# Designing a Minibinder Against Peptide-Methionine (R)-S-Oxide Reductase

The target is peptide-methionine (R)-S-oxide reductase from unclassified Candidatus Saccharibacteria.

Target sequence: MNNNLSPRQKYILEDAGTELPGSGQLLHVDKTGVYHCAKCDTPLFLSSSKYDSSTPGLIGWPSFDQAIQDSVEFREDKSLGQLRTEVICKQCGGHLGHVFAANDSSTGQHFCINSAGLCFEGQDGERIDG

Starting binder sequence: LKEKIKKYAEKLMKTDDPKEAIKYMKKLMKLIAELRTSKEFEEVKKDVLDLLKDAKKVISQKDFAPRIKHFLLSALDEMEHAIKNGDFSGFDN

All structures here are computed, and every effect is read from how a structure prediction model judges the interface; nothing has been confirmed by experiment.

## 1. P66R/R67Y/K69R

The first round changes three residues on the binder's helix 4, and together the mutations are predicted to be deleterious. The starting binder stays as the parent sequence, the running best against which each round is compared. In it, Pro66 touches the target's Phe100, while Arg67 reaches Phe100 and His110 and forms a salt bridge with Asp104. Arg66 keeps the Phe100 contact, but Tyr67 turns to Gly57 and Leu58. Lys69 and its replacement both sit at the edge, near Gln82. The loss of a positive charge opposite Asp104 may contribute, though the three effects cannot be separated.

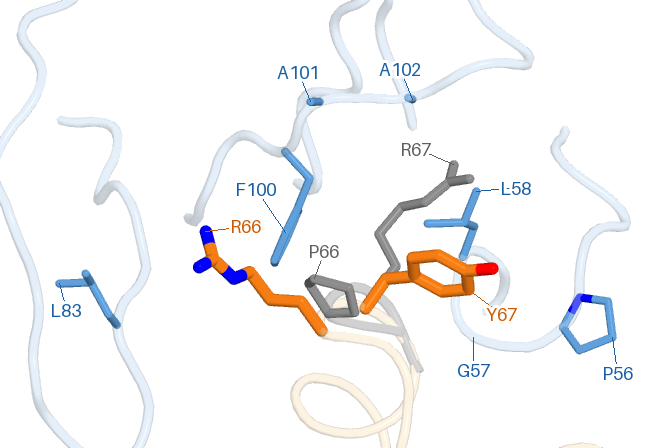
Close-up of P66R and R67Y, with the old side chains in gray, the new ones in orange and target residues including Leu58, Phe100 and Ala102 in blue. Only one of the repeated predictions is pictured each time, with dashes for its possible hydrogen bonds; only those that persist from model to model count as bonds in the text.

## 2. K26T/H70F/S74W

This round joins one mutation on helix 2 with two on helix 4, and the modelled interaction becomes far weaker. The parent sequence is kept. There, Lys26 has no lasting contact with the target, and Ser74 rests against Trp61. His70 is much busier: it touches Trp61, His98, Phe100 and Cys112 and hydrogen-bonds to Arg84. With the mutations, the model cannot place the binder dependably, so no new contacts can be read. Phenylalanine cannot make the hydrogen bond to Arg84, which may matter, but the triple change leaves the blame unassigned.

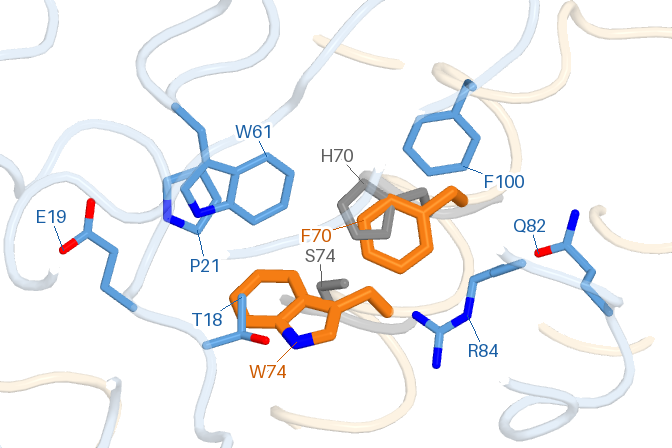
Close-up of H70F and S74W, with target residues including Trp61, Arg84 and Phe100.

## 3. M79F

A single mutation on helix 4, M79F is predicted to be neutral, and the parent sequence does not change. Met79 only grazes the target's Leu20, whereas Phe79 makes fuller contact with it. Elsewhere, the binder's Ser60 now meets Gly81, and Asp77 hydrogen-bonds to Thr18. These additions bring no predicted gain, and the contacts do not show why.

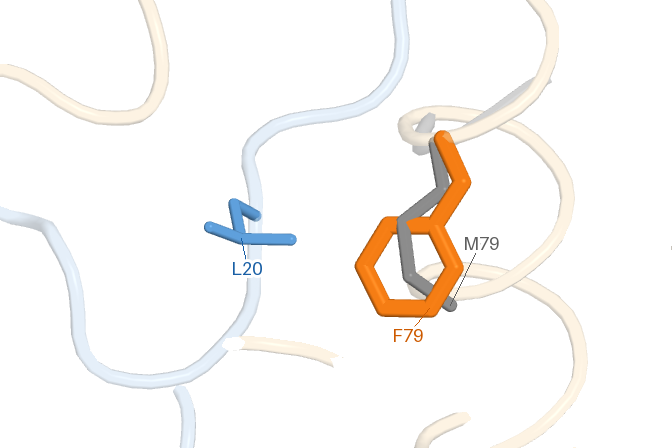
Close-up of M79F beside the target's Leu20.

## 4. I22M

I22M, on helix 2, also leaves the modelled interaction about as strong as before, and Ile22 is retained. Both side chains rest on the target's Leu58. The binder's Gly90 gains a backbone hydrogen bond to Ser23, without a visible benefit overall. Isoleucine and methionine are both hydrophobic and similar in size, which probably explains why one can stand in for the other.

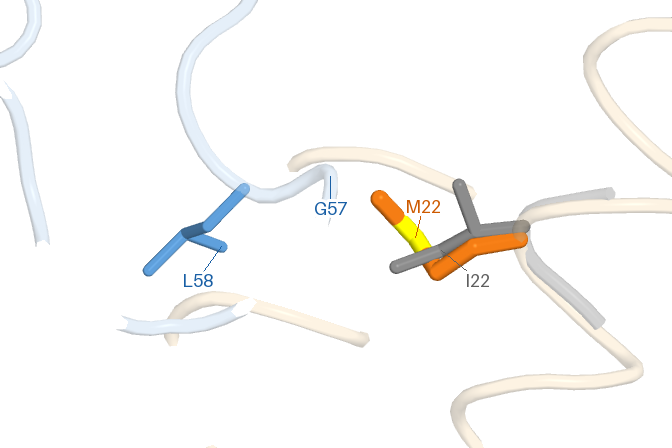
Close-up of I22M with the target's Gly57 and Leu58.

## 5. P66Q/S74K/E78D

With these three helix 4 mutations, the predicted interaction is far weaker, so none is carried forward. In the parent sequence, Pro66 touches Phe100 and Ser74 touches Trp61. Glu78 forms a salt bridge with the target's Arg8, hydrogen-bonds to Tyr11 and lies against Leu20. The altered binder has no reliable placement, so the fate of these contacts is unknown. Aspartate keeps glutamate's charge on a shorter side chain, which might reduce its reach, but the round does not isolate any one mutation.

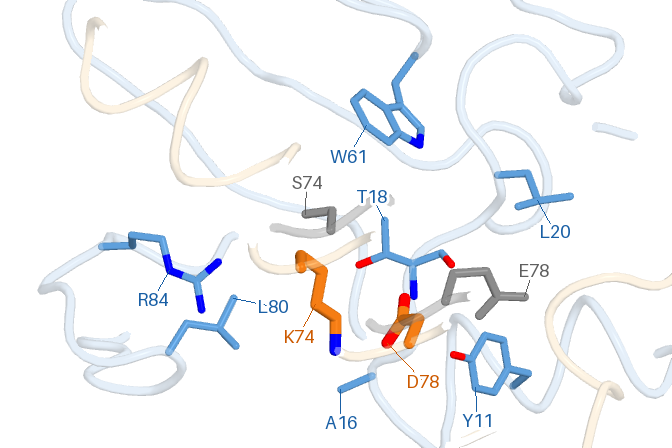
Close-up of S74K and E78D, with target residues including Tyr11, Leu20 and Trp61.

## 6. F71Y

F71Y, on helix 4, is predicted to be beneficial, and Tyr71 enters the parent sequence. Phe71 already sits among the target's Pro21, Leu58 and Trp61. Tyr71 keeps all three contacts and adds Gly60. The likely advantage is a slightly larger aromatic side chain that covers more of the same surface.

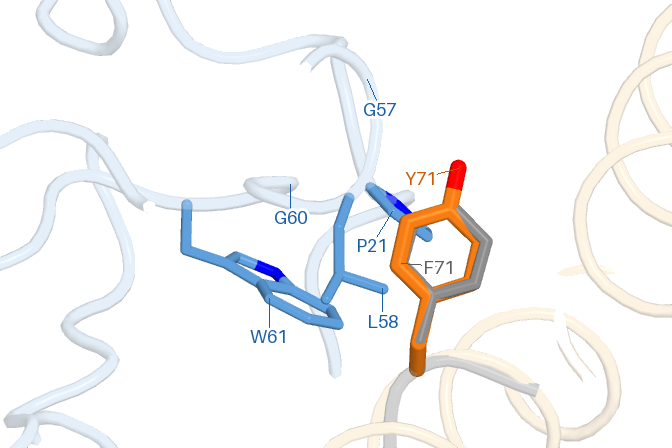
Close-up of F71Y, with the target's Pro21, Gly57, Leu58, Gly60 and Trp61.

## 7. R67S

On its own, R67S weakens the modelled interaction, and Arg67 stays. Arg67 touches Phe100, Ala102 and His110, hydrogen-bonds to His110 and pairs with the oppositely charged Asp104. Ser67 instead hydrogen-bonds to the backbone of Pro56 and touches Leu58. Nearby, Pro66 loses Phe100, Ile68 loses Leu58 and His70 loses Cys112, while His70 gains Leu58 and Tyr71 gains Gly57. Serine is short and uncharged, so it probably cannot replace what arginine offers near Asp104.

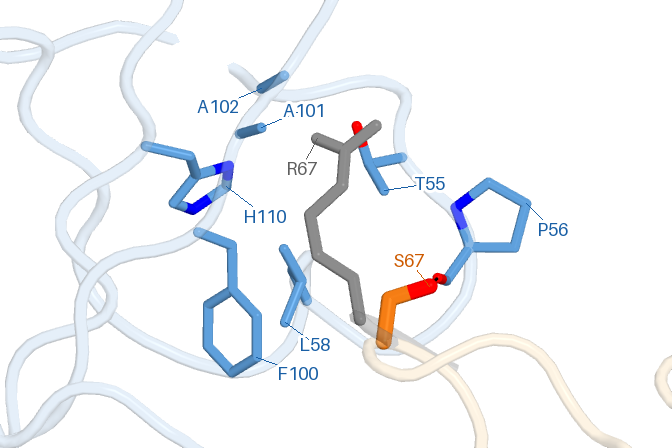
Close-up of R67S, with target residues including Pro56, Leu58, Phe100 and His110.

## 8. H70F/A75L/G90H

Two helix 4 mutations are combined here with one on helix 5, and the result is predicted to be strongly deleterious. The parent sequence stands. Its His70 touches Trp61, Arg84, His98, Phe100 and Cys112, with hydrogen bonds to Arg84 and, through its own backbone, to Gln82. Ala75 sits against Pro21, and Gly90 lies at the margin near Arg8, Leu20 and Ser23. The mutated binder again lacks a trustworthy placement. H70F has now appeared in two sharply weakened combinations, which is suggestive but does not isolate its effect.

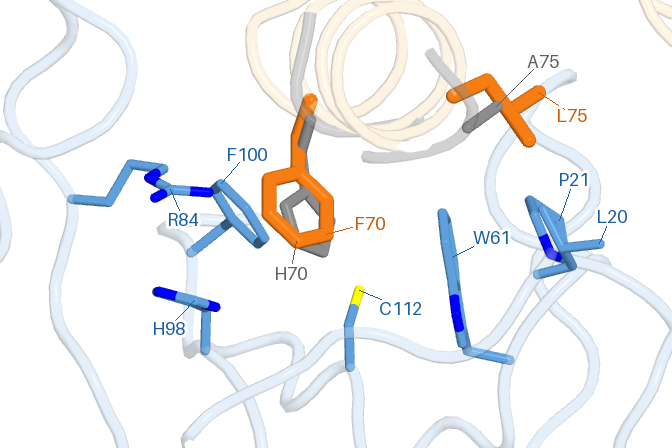
Close-up of H70F and A75L, with target residues including Pro21, Trp61, Arg84 and Phe100.

## 9. Y71H

Replacing the newly adopted tyrosine with histidine, Y71H is predicted to be deleterious, so Tyr71 remains. His71 still meets the target's Pro21, Leu58 and Trp61 but loses Gly60. Two neighbouring contacts also vanish: Met29 with Pro21, and Arg67 with Ala102. Histidine's smaller ring likely covers this surface less completely than tyrosine's.

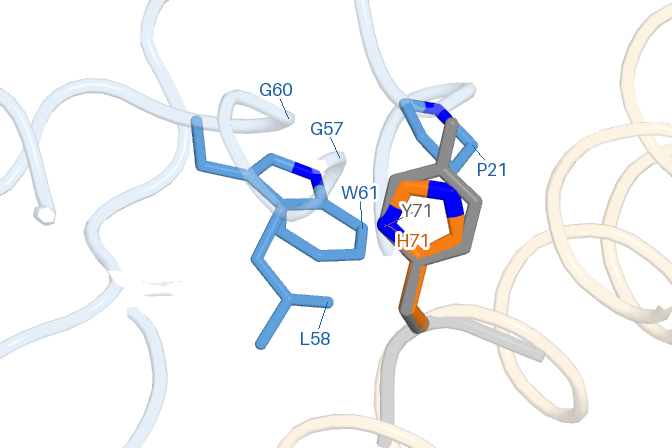
Close-up of Y71H, with the target's Pro21, Gly57, Leu58, Gly60 and Trp61.

## 10. D87N

D87N lies in a binder loop and makes no clear difference to the predicted interaction; Asp87 is kept. The aspartate comes only marginally close to the target's Arg8, and Asn87 has no stable contact at all. Asn93 also loses Ser23. Because Asp87 contributes so little contact, removing its charge probably costs little.

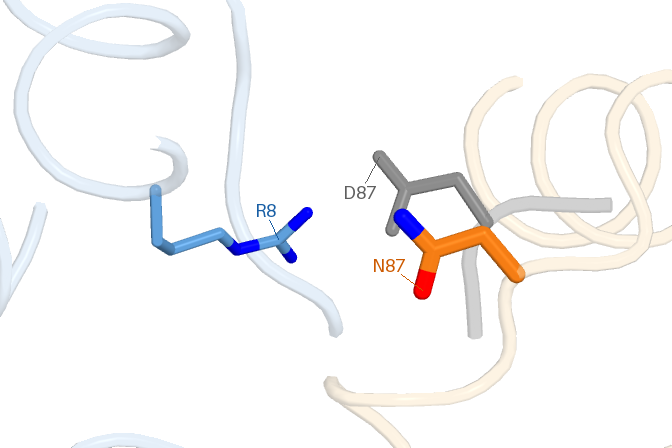
Close-up of D87N near the target's Arg8.

## 11. H70E

H70E tests position 70 alone, and the modelled interaction weakens drastically. His70 is retained, along with its contacts to Trp61, Arg84, His98, Phe100 and Cys112 and its hydrogen bonds. No dependable placement emerges with Glu70, so the replacement's contacts cannot be described. Glutamate can still form hydrogen bonds, but it is not aromatic and usually carries a negative charge, a plausible mismatch for a site containing Trp61 and Phe100.

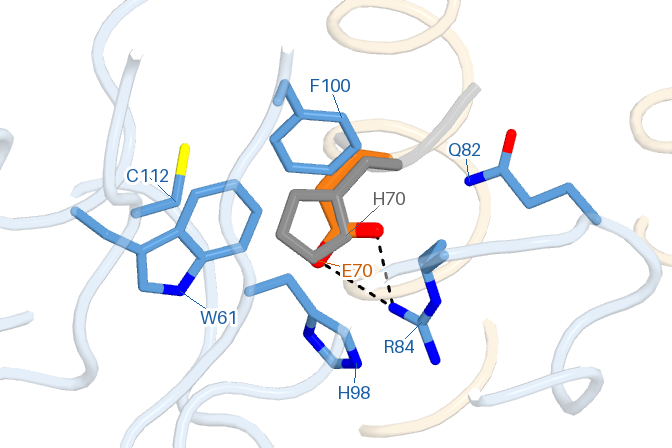
Close-up of H70E, with target residues including Trp61, Arg84, His98 and Phe100.

## 12. E78Y

On helix 4, E78Y is predicted to be beneficial and joins the parent sequence. Glu78 has a salt bridge with the target's Arg8, a hydrogen bond to Tyr11 and contacts with Thr18 and Leu20. Tyr78 gives up the salt bridge and hydrogen bond, resting instead against Tyr11, Glu19 and Leu20. Met29 loses Pro21 and Arg67 loses Ala102, yet the overall prediction improves. A broad aromatic side chain beside Tyr11 and Leu20 may be worth more here than the charge.

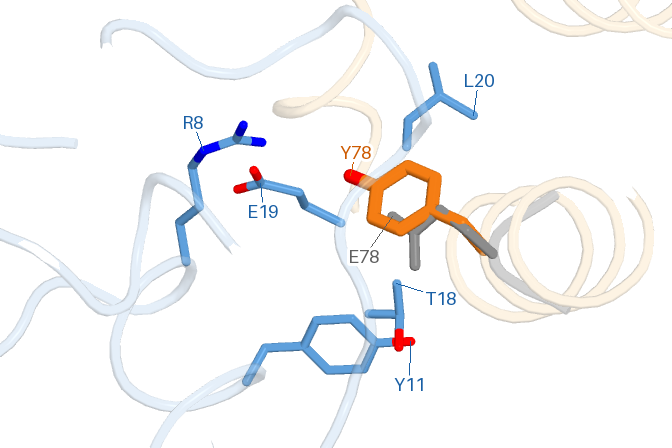
Close-up of E78Y, with the target's Arg8, Tyr11, Thr18, Glu19 and Leu20.

## 13. Y71F/G90A/N93Q

This round pairs a return to phenylalanine on helix 4 with changes on helix 5 and in the final loop. The combination is predicted to be deleterious, and the parent sequence is unchanged. Phe71 keeps the contacts with Pro21, Leu58 and Trp61. Ala90 gains fuller contact with Leu20, while Gln93 loses Asn93's marginal contacts with Ser23 and Gln25. The result agrees with the earlier preference for Tyr71, but the other two mutations may share responsibility.

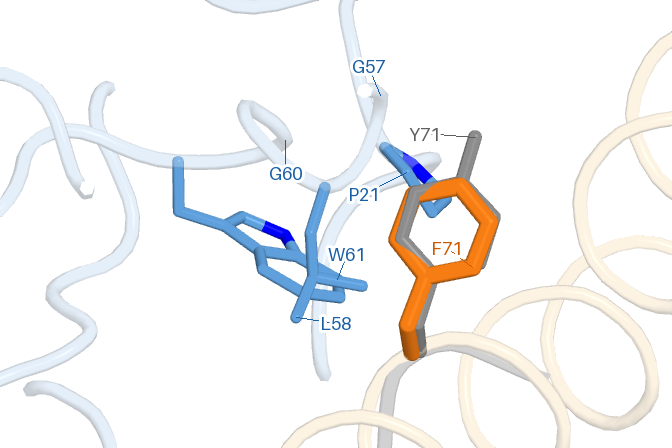
Close-up of Y71F, with the target's Pro21, Gly57, Leu58, Gly60 and Trp61.

## 14. F91T

F91T, on helix 5, makes the modelled interaction weaker, so Phe91 stays in place. Both residues touch the target's Leu20, but threonine is smaller and offers less hydrophobic surface, a likely reason for the loss. Tyr78 also gives up its contact with Glu19.

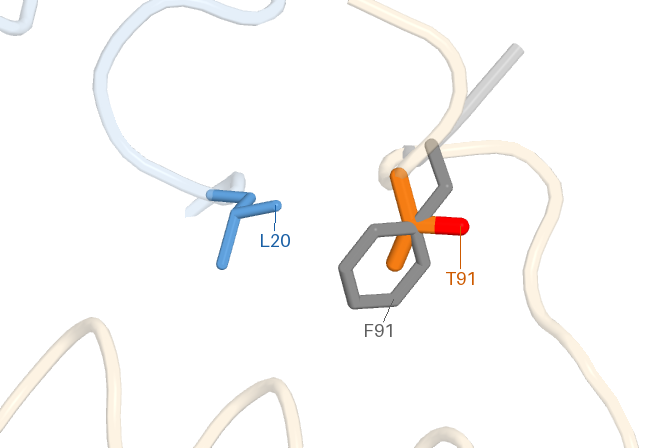
Close-up of F91T beside the target's Leu20.

## 15. K26R/K69S/N93S

Spread over helix 2, helix 4 and the final loop, these three mutations together strengthen the predicted interaction, and all are carried forward. Lys26 hydrogen-bonds to the backbone of Gly57; Arg26 gives this up and only skims Leu58. Position 69 stays marginal, near Gln82. Ser93 turns Asn93's slight contact with Ser23 into a firmer one, with a hydrogen bond to its backbone. Arg67 also gains a hydrogen bond to Leu58's backbone, and a backbone hydrogen bond to Gln82 passes from His70 to Ser60. Ser93 shows the clearest local gain, but the benefit belongs to the set.

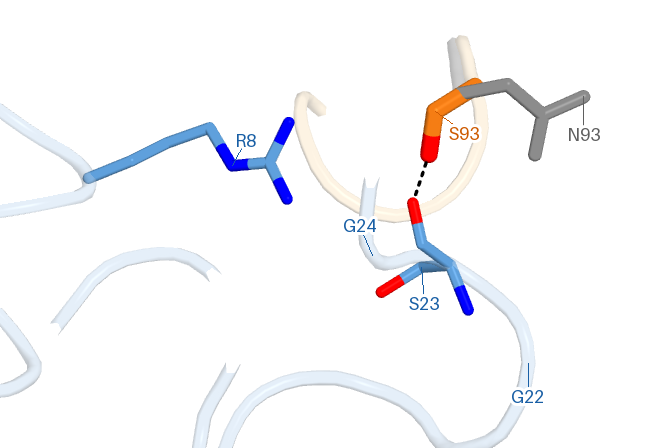
Close-up of N93S, with the target's Arg8, Gly22, Ser23 and Gly24.

## 16. M29F

M29F, on helix 2, is predicted to be deleterious, and Met29 is kept. Both side chains touch the target's Leu20 and Pro21, so the listed contacts do not explain the drop. Phenylalanine's rigid ring may simply suit this spot less well than flexible methionine.

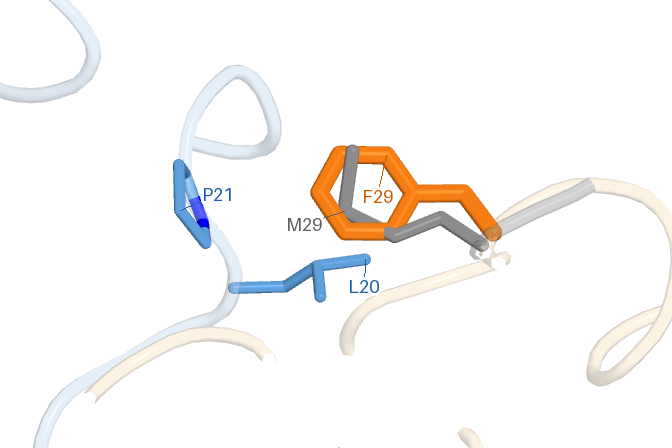
Close-up of M29F, with the target's Leu20 and Pro21.

## 17. H70M

H70M weakens the modelled interaction, leaving His70 in the parent sequence. Met70 still reaches Trp61, His98, Phe100 and Cys112 but loses the hydrogen bond to Arg84. Tyr71 also exchanges Trp61 for Gly60. Methionine supplies hydrophobic bulk without histidine's polar ring, so the missing hydrogen bond is a reasonable explanation.

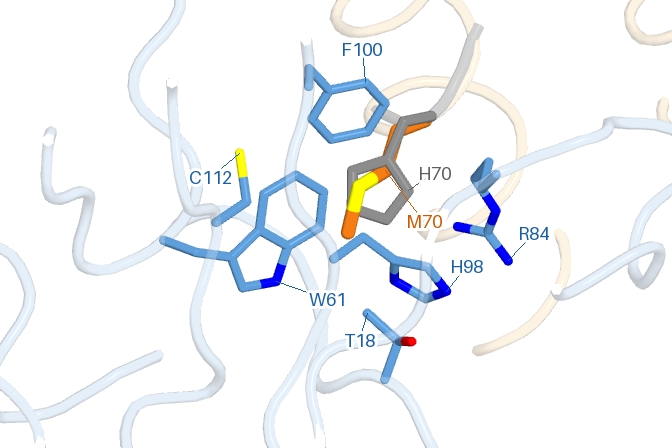
Close-up of H70M, with target residues including Trp61, Arg84, His98 and Phe100.

## The best design

The best design is the parent sequence from round 15, carrying K26R/K69S/F71Y/E78Y/N93S. Its modelled interaction is far stronger than the starting binder's.

Final binder sequence: LKEKIKKYAEKLMKTDDPKEAIKYMRKLMKLIAELRTSKEFEEVKKDVLDLLKDAKKVISQKDFAPRISHYLLSALDYMEHAIKNGDFSGFDS

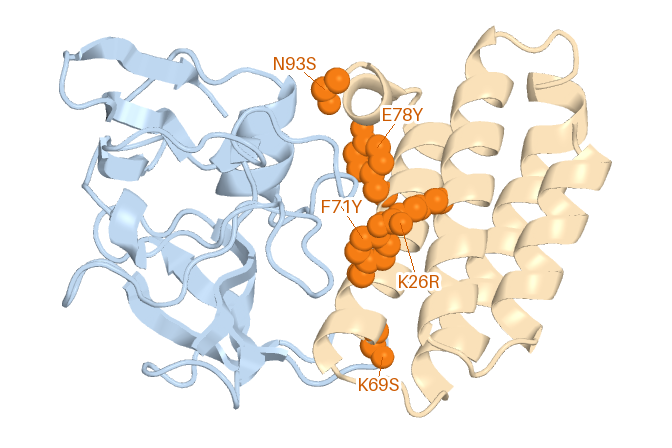
The whole final complex, with the target in pale blue, the binder in pale orange and the side chains that differ from the start as orange spheres.

## What this target wants from a binder

The predictions favor a binder whose helix 4 carries most of the interface, supported by helices 2 and 5. Position 70 is the most demanding: it favors histidine, which is both aromatic and able to hydrogen-bond to Arg84. Glutamate and methionine each fail to match it alone, and phenylalanine appears only in combinations that fare far worse.

Position 71 favors a large aromatic side chain against Pro21, Leu58 and Trp61, with tyrosine ahead of phenylalanine and histidine. Position 78 favors tyrosine beside Tyr11 and Leu20, even at the cost of a salt bridge with Arg8. At position 67, the predictions support keeping arginine, whose positive charge suits Asp104.

Around Leu20, methionine at 29 and phenylalanine at 91 are worth keeping; having the same contacts on paper does not make their replacements equal. Positions 22, 79 and 87 tolerate the single mutations tried. Serine at 93 is promising beside Ser23, but its benefit is not separated from K26R and K69S.

The main things to avoid are losing histidine at 70, removing the charge at 67 and trimming the hydrophobic side chain at 91. Changes at 66, 74, 75 and 90 appear only in weakened combinations, so they call for caution and for testing one at a time.